# Shaping a minibinder against ribosome-binding factor A

Bacterial ribosome-binding factor A offers a binder a chemically mixed site. Greasy side chains lie exposed on helices, strands and loops, with acidic, basic and small polar groups scattered among them. A helical minibinder has to cover the nonpolar parts without stranding the polar ones.

Target sequence: MTRRMERVSHAIRDVVSRVILHELGDPRIGFVTVTQVKVAADLRSARVFYSVMGSDAQHRTTERGLRDAASHIQNIVADELDMKFVPRLTFQFDESVGRSLRISHLIEQAKQGRTVEDIEEPPVPPVP

Starting binder: GMTPAERRRWLEEIYRRFRQFVKDAGRSLGKDIREYFELVESGADPRLVALIKRRLIDKAEFIKLTAAQAEFVEREINR

The two are predicted to dock like this:
């Protein structure tokens, strides 16, 4: 990804993060943090990665709400960024966040003298 | 949909939860960082230490992003 594309991704992330707030009145769209945005090389699509605080059921409900609101969110983002071509936004759950929040398990195994080959990682739980 | 009063209460709950998460996760990160340096000092597997460091960096970034989201929610409450 070029430096220009990195700046575009960062700008989209900032705008999407604010725009999702207009949808927070929708009970399906709850405790959402946008973590990263990856714009396709052709600039016609962008993946918006997000995390949801709460249960798996709340995550699934939020996923549906974001999917239904995607066109609306995309239109607001396009207006704010004054973009000639509006990338189609899709929303994808960021599975890496749970691993990043659960460091203590790795630290404990390291204290036991385990190596990277010997570690055990439990399934990633929902963000609390 | 929600009435304006219901929406305000919902936003306030979101704000409280984001703030509580940031406080709890920040405290946890401080503990993790201290234990990370103990591992470096003890001579733990360097590749595992590097993995743990990467996750510390990613955790710190997620906490920062969630704190920024909380600020956006606070402004939405006041609109």
């Amino acid at each position: 990804m070029t430096r220009r594309m990195e700046r575009v991704s960062h700008a989209i992330r900032d705008v999407v993060s604010r725009v999702i707030l207009h949808e927070l009145g929708d009970p399906r769209i709850g405790f959402v943090t946008v973590t990263q945005v990856k714009v396709a090389a052709d600039l016609r699509s962008a993946r918006v990665f997000y995390s949801v605080m709460g249960s798996d059921a709340q995550h699934r409900t939020t996923e549906r709400g974001l999917r239904d609101a995607a066109s609306h969110i995309q239109n607001i983002v396009a207006d704010e960024l004054d973009m000639k071509f509006v990338p189609r936004l899709t929303f994808q759950f960021d599975e890496s966040v749970g691993r990043s929040l659960r460091i203590s398990h790795l630290i404990e195994q390291a204290k036991q003298g385990r190596t990277v080959e010997d570690i055990e990682e439990p399934p990633v739980p929902p963000v609390p | 949909g929600m009435t304006p009063a219901e929406r305000r209460r919902w936003l306030e709950e979101i704000y409280r939860r984001f703030r509580q998460f940031v406080k709890d996760a920040g405290r946890s990160l401080g503990k993790d960082i201290r234990e990370y340096f103990e591992l470096v000092e003890s001579g733990a597997d360097p590749r595992l230490v590097a993995l743990i460091k990467r996750r510390l960096i990613d955790k710190a970034e997620f906490i920062k992003l969630t704190a920024a989201q909380a600020e956006f929610v606070e402004r939405e409450i006041n609109r």

The structures and binding effects described here, however plausible, were computed and never measured.

In the starting model, the binder's first helix lay across target F31 and M53 and continued toward I107 and K111. Its second helix ran from target L106 over the strand surface at T33 and T35 to H22. Each mutant was built on, and compared with, the best design so far, called the working design. Mutations always refer to the binder.

## Mutant 1: A68E

A68E left predicted affinity about the same. The alanine, on the second helix, had no consistent partner, whereas the glutamate formed a salt bridge with target R13. Such a pair may only repay the cost of taking both charges out of water. The mutation was not kept.

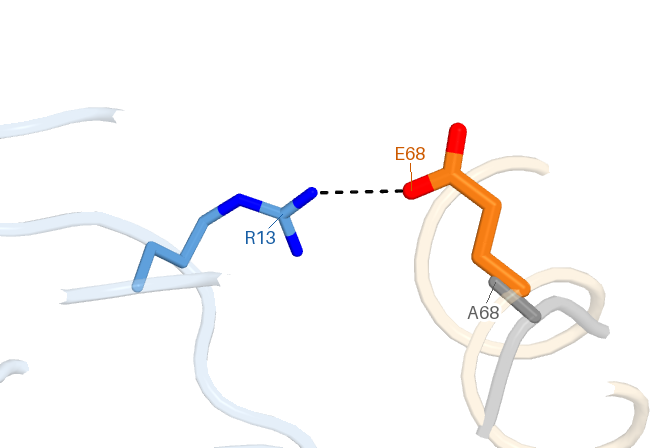
A68E beside target R13, with the old side chain gray, the new one orange and target residues blue. In every panel, a dashed line is a polar contact in that particular model; the text counts only contacts that most of the models share.

## Mutant 2: I14G

With I14G, predicted affinity rose. On the first helix, the isoleucine had rested against target L24 and F31, while glycine only grazed F31. Binder E13 now reached target F31, and binder R17 reached target M53. Removing a branched side chain may have let the helix settle, although glycine usually costs helical stability. This became the working design.

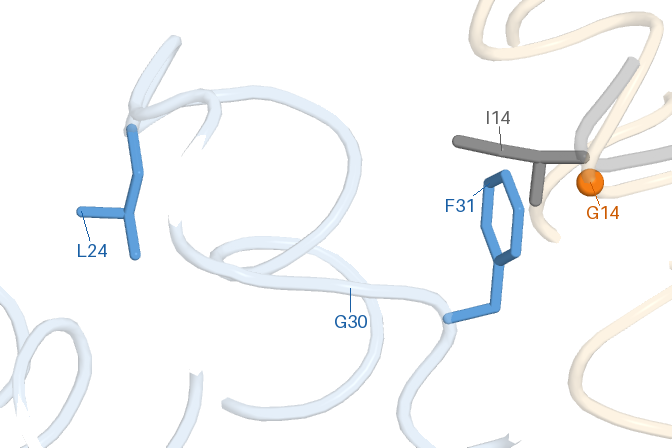
I14G with target L24, G30 and F31.

## Mutant 3: R17M, D58Q, L65M

The combination of R17M, D58Q and L65M was predicted to bind worse. Binder M17 preserved the arginine's contacts with target F31 and M53, and position 58 still only brushed target S100. Binder M65 held target T35 but lost R13. These small differences did not identify a cause, and all three mutations were dropped.

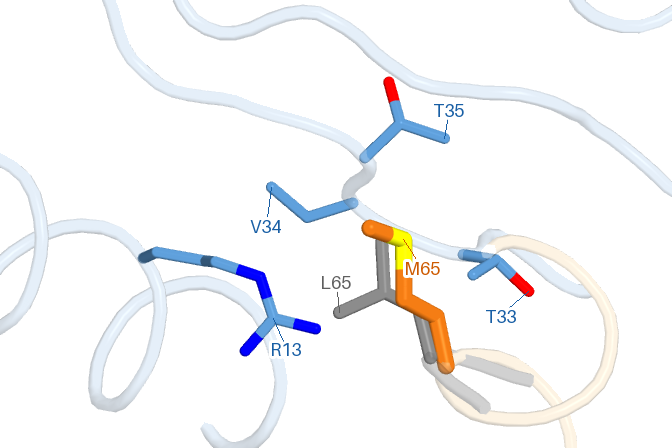
L65M with target R13, T33, V34 and T35.

## Mutant 4: R17A, R47A, E76Q

Predicted affinity fell with R17A, R47A and E76Q. Binder A17 lost target F31 and scarcely reached M53. Binder A47 still met target V116 but gave up the salt bridge to E117, while binder Q76 retained the hydrogen bond to target H22. Either shortened arginine could have contributed to the decrease. None of the three was retained.

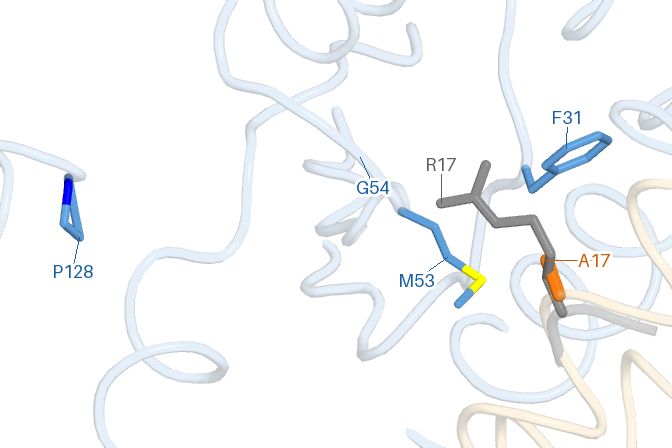
R17A with target F31, M53, G54 and P128.

## Mutant 5: G14W, L39F, D45L

Together, G14W, L39F and D45L scored far below the working design. The mutant could not be placed reliably on the target, so its contacts were unknown. Previously, binder G14 had lain near target F31, binder L39 against target I107, A110 and K111, and binder loop residue D45 had hydrogen-bonded to the backbone of target V116. Crowding by the new rings or loss of that bond might have been responsible. The set was discarded.

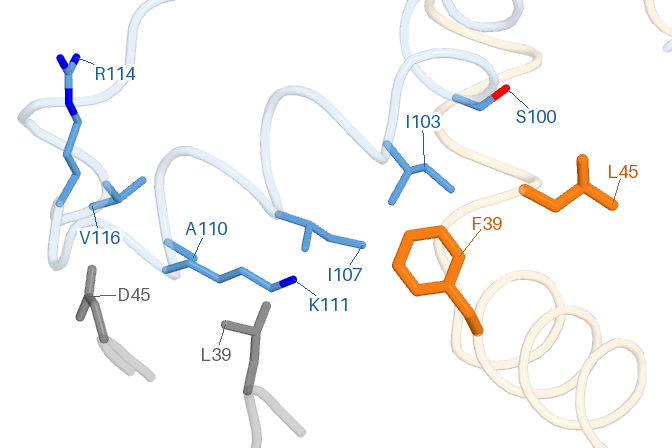
L39F and D45L laid onto the earlier design's pose, with target residues including I107, A110, K111 and V116.

## Mutant 6: E35N, I52V, L65S

E35N, I52V and L65S scored level with the working design. Binder N35 lost the salt bridge to target K111, but binder E38 took it over, perhaps compensating. The smaller binder V52 still reached target L106 and I107. Binder S65 exchanged the leucine's packing against target R13 and T35 for a hydrogen bond to R13. The working design stayed unchanged.

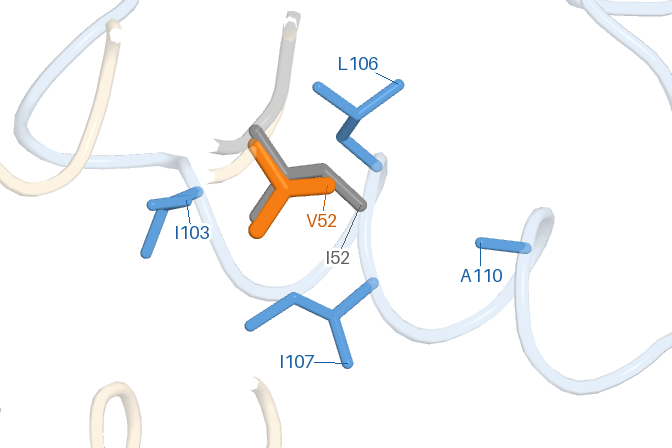
I52V with target I103, L106, I107 and A110.

## Mutant 7: R55N

R55N decreased predicted affinity. From the second helix, the arginine had stretched along target R99, S100, I103 and L106 and formed a salt bridge with E121. Asparagine reached only I103. The long chain and its charged tip were apparently worth more than any repulsion from target R99, and the arginine stayed.

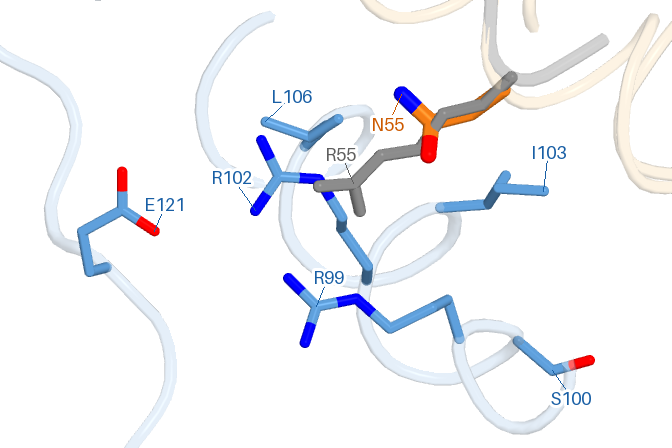
R55N with target residues including R99, I103, L106 and E121.

## Mutant 8: M2T, R55Y, K59Y

The mutant carrying M2T, R55Y and K59Y underperformed in silico. Binder T2 lost the methionine's contact with target P27. Binder Y55 preserved much of the arginine's packing but not its salt bridge to target E121. Binder Y59 added target S100 to L101 and I103, yet binder F21 and F62 both lost target L101. The missing charge or disturbed packing could explain the result, and nothing was carried forward.

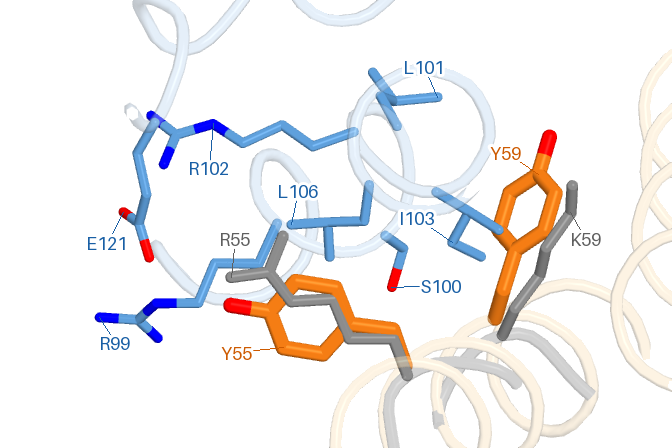
R55Y and K59Y with target residues including R99, L101, I103, L106 and E121.

## Mutant 9: E13F

Predicted affinity held steady with E13F. Glutamate and phenylalanine both leaned on target F31, so the ring found no additional partner. This first-helix position seemed to have little need for aromatic character, and the glutamate remained.

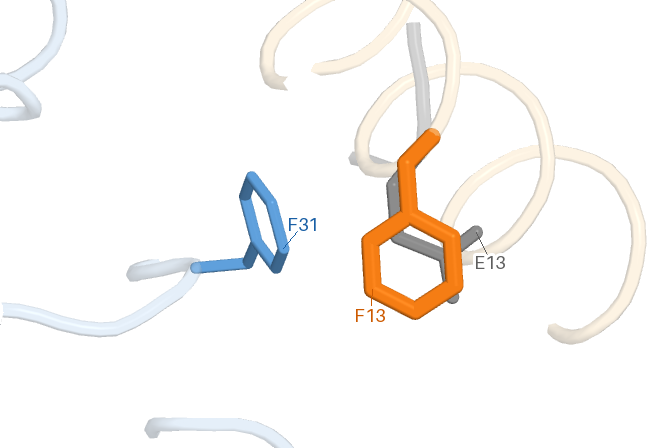
E13F beside target F31.

## Mutant 10: L65Q

L65Q made no appreciable difference to predicted affinity. Glutamine lost the leucine's contact with target R13 but stayed against T35 and hydrogen-bonded to its backbone. Meanwhile, binder T66 lost its hydrogen bond to target T33. The exchange appeared to balance out and was not adopted.

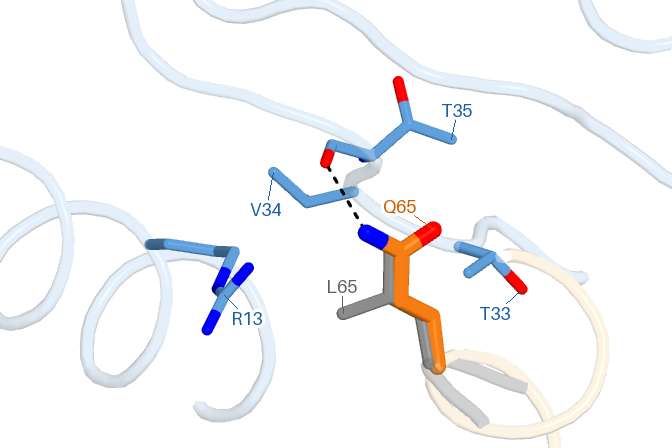
L65Q with target R13, T33, V34 and T35.

## Mutant 11: F18N

F18N was predicted to bind worse. The phenylalanine had spanned target F31 and M53, whereas asparagine reached only F31, and binder E13 and R17 also lost contact with that ring. A small amide was probably a poor cover for this hydrophobic patch, despite some new contacts elsewhere. The phenylalanine was kept.

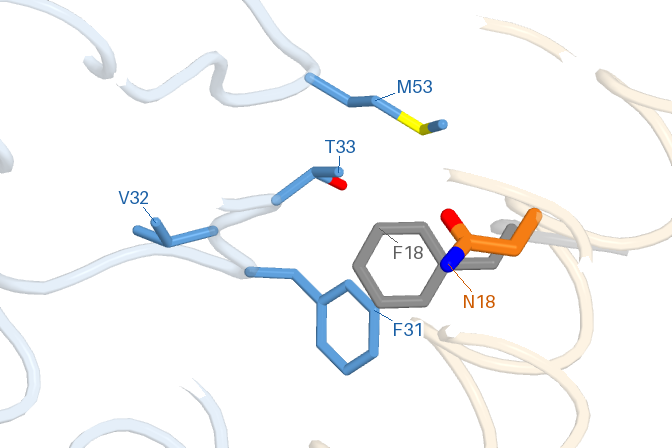
F18N with target F31, V32, T33 and M53.

## Mutant 12: D58Y, F62Y

Predicted affinity increased with D58Y and F62Y, both on the second helix. The aspartate had hardly engaged target S100. Binder Y58 lay along target S96, V97 and S100 and hydrogen-bonded to Q36 and D94. Binder Y62 kept the phenylalanine's contacts with target T33, T35, S51, V97 and L101, adding a hydrogen bond to S51. Tyrosine plausibly suited this mixed surface by offering both a ring and a hydroxyl, though this mutant could not divide the credit. Both mutations entered the working design.

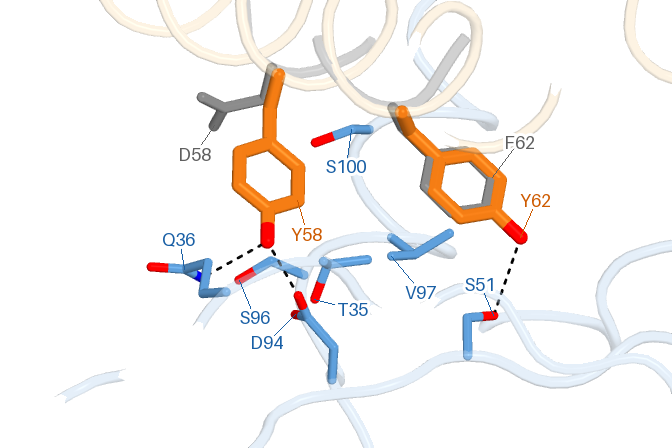
F62Y and D58Y with target residues including T35, Q36, S51, D94 and V97.

## Mutant 13: D32Q, L51V, F72R

D32Q, L51V and F72R together outperformed the working design in silico. Binder Q32 stayed against target I103 and I107, shedding a charge beside those greasy residues and adding a hydrogen bond to S104. Binder V51 largely withdrew from target L106. Binder R72 gave up target L21, kept S17 and R18, and formed a salt bridge with D14. The new polar pairings may have contributed, but neither was isolated. All three mutations were carried forward.

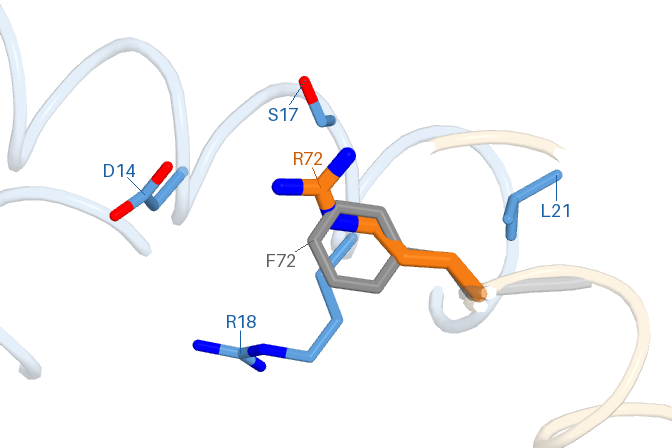
F72R with target D14, S17, R18 and L21.

## Mutant 14: L11F

L11F lowered predicted affinity. The first-helix leucine had only skimmed target L21, while phenylalanine engaged both L21 and L24. However, binder W10 lost target L21, and binder M2 lost its backbone hydrogen bond to target G25. The ring may have gained its contacts at its neighbors' expense, and the leucine stayed.

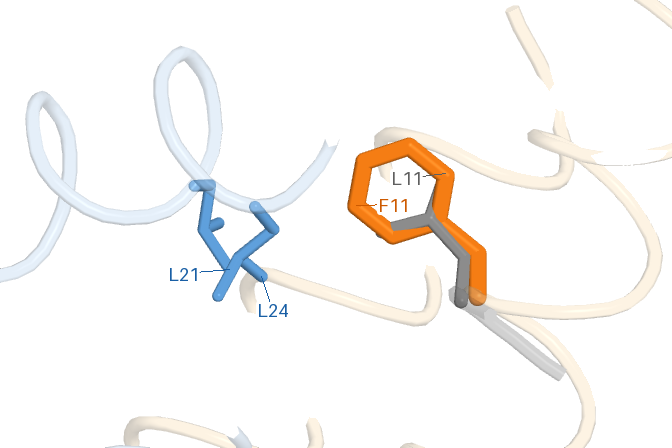
L11F with target L21 and L24.

## Mutant 15: G14M

G14M was predicted to bind about as well as the working design. Methionine contacted target L21 and F31, where glycine had offered almost nothing, while binder Q69 lost its hydrogen bond to the backbone of target V32. The earlier gain from glycine therefore probably reflected an awkward fit of isoleucine more than a need for empty space. Glycine was retained.

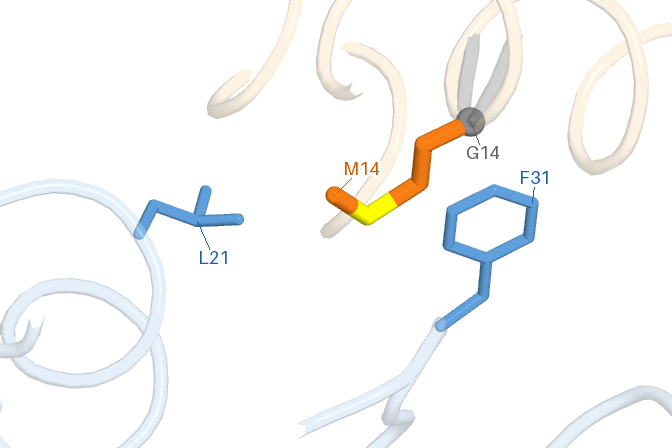
G14M with target L21 and F31.

## Mutant 16: Y62F

Reverting with Y62F left predicted affinity essentially unchanged. Phenylalanine met the same target residues, losing only the hydrogen bond to S51. The hydroxyl thus seemed dispensable, pointing to D58Y as the likely source of the gain in mutant 12. The working design kept its tyrosine.

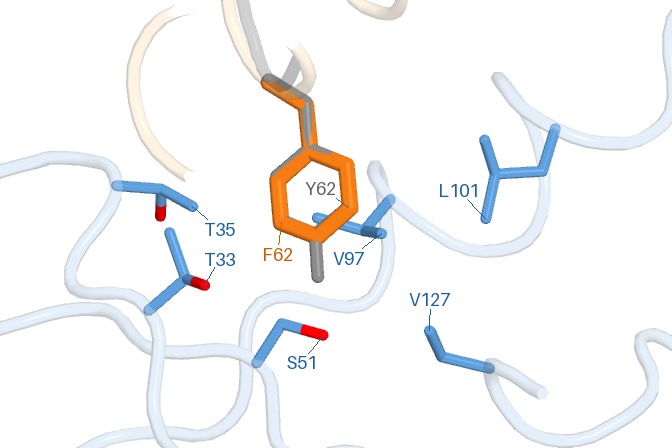
Y62F with target T33, T35, S51, V97, L101 and V127.

## The final design

The best design was mutant 13, which carried I14G, D32Q, L51V, D58Y, F62Y and F72R. It was predicted to bind far better than the starting binder, with a confidently modelled interface.

Final binder: GMTPAERRRWLEEGYRRFRQFVKDAGRSLGKQIREYFELVESGADPRLVAVIKRRLIYKAEYIKLTAAQAERVEREINR

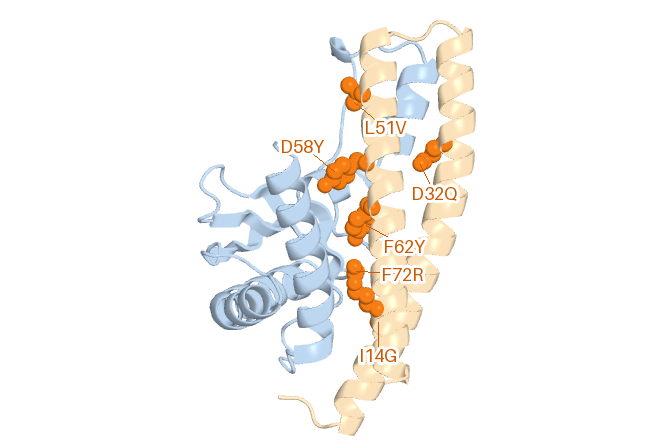
The final complex, with the target pale blue, the binder pale orange and side chains that differ from the start shown as orange spheres.

## What this target wants

The predictions favor a large hydrophobic side chain such as phenylalanine at binder position 18, covering target F31 and M53, and arginine at 55, running along target I103 and L106 to E121. They also favor tyrosine at binder 58, reaching target Q36 and D94. Either phenylalanine or tyrosine served at binder 62, over the target's strands.

Binder Q32 near target S104 and binder R72 near target D14 were favored as part of a group. Binder R17, L39, D45 and R47 seem worth preserving, although they too were changed only in combination. Binder positions 13, 65 and 68 were more forgiving, and position 14 accepted glycine or methionine.

The models argue against short amides at binder 18 or 55, isoleucine at 14, phenylalanine at 11, and combining bulky rings at 14 and 39 with loss of D45. An added contact alone was a poor guide to predicted affinity, especially when a neighbor lost one in exchange.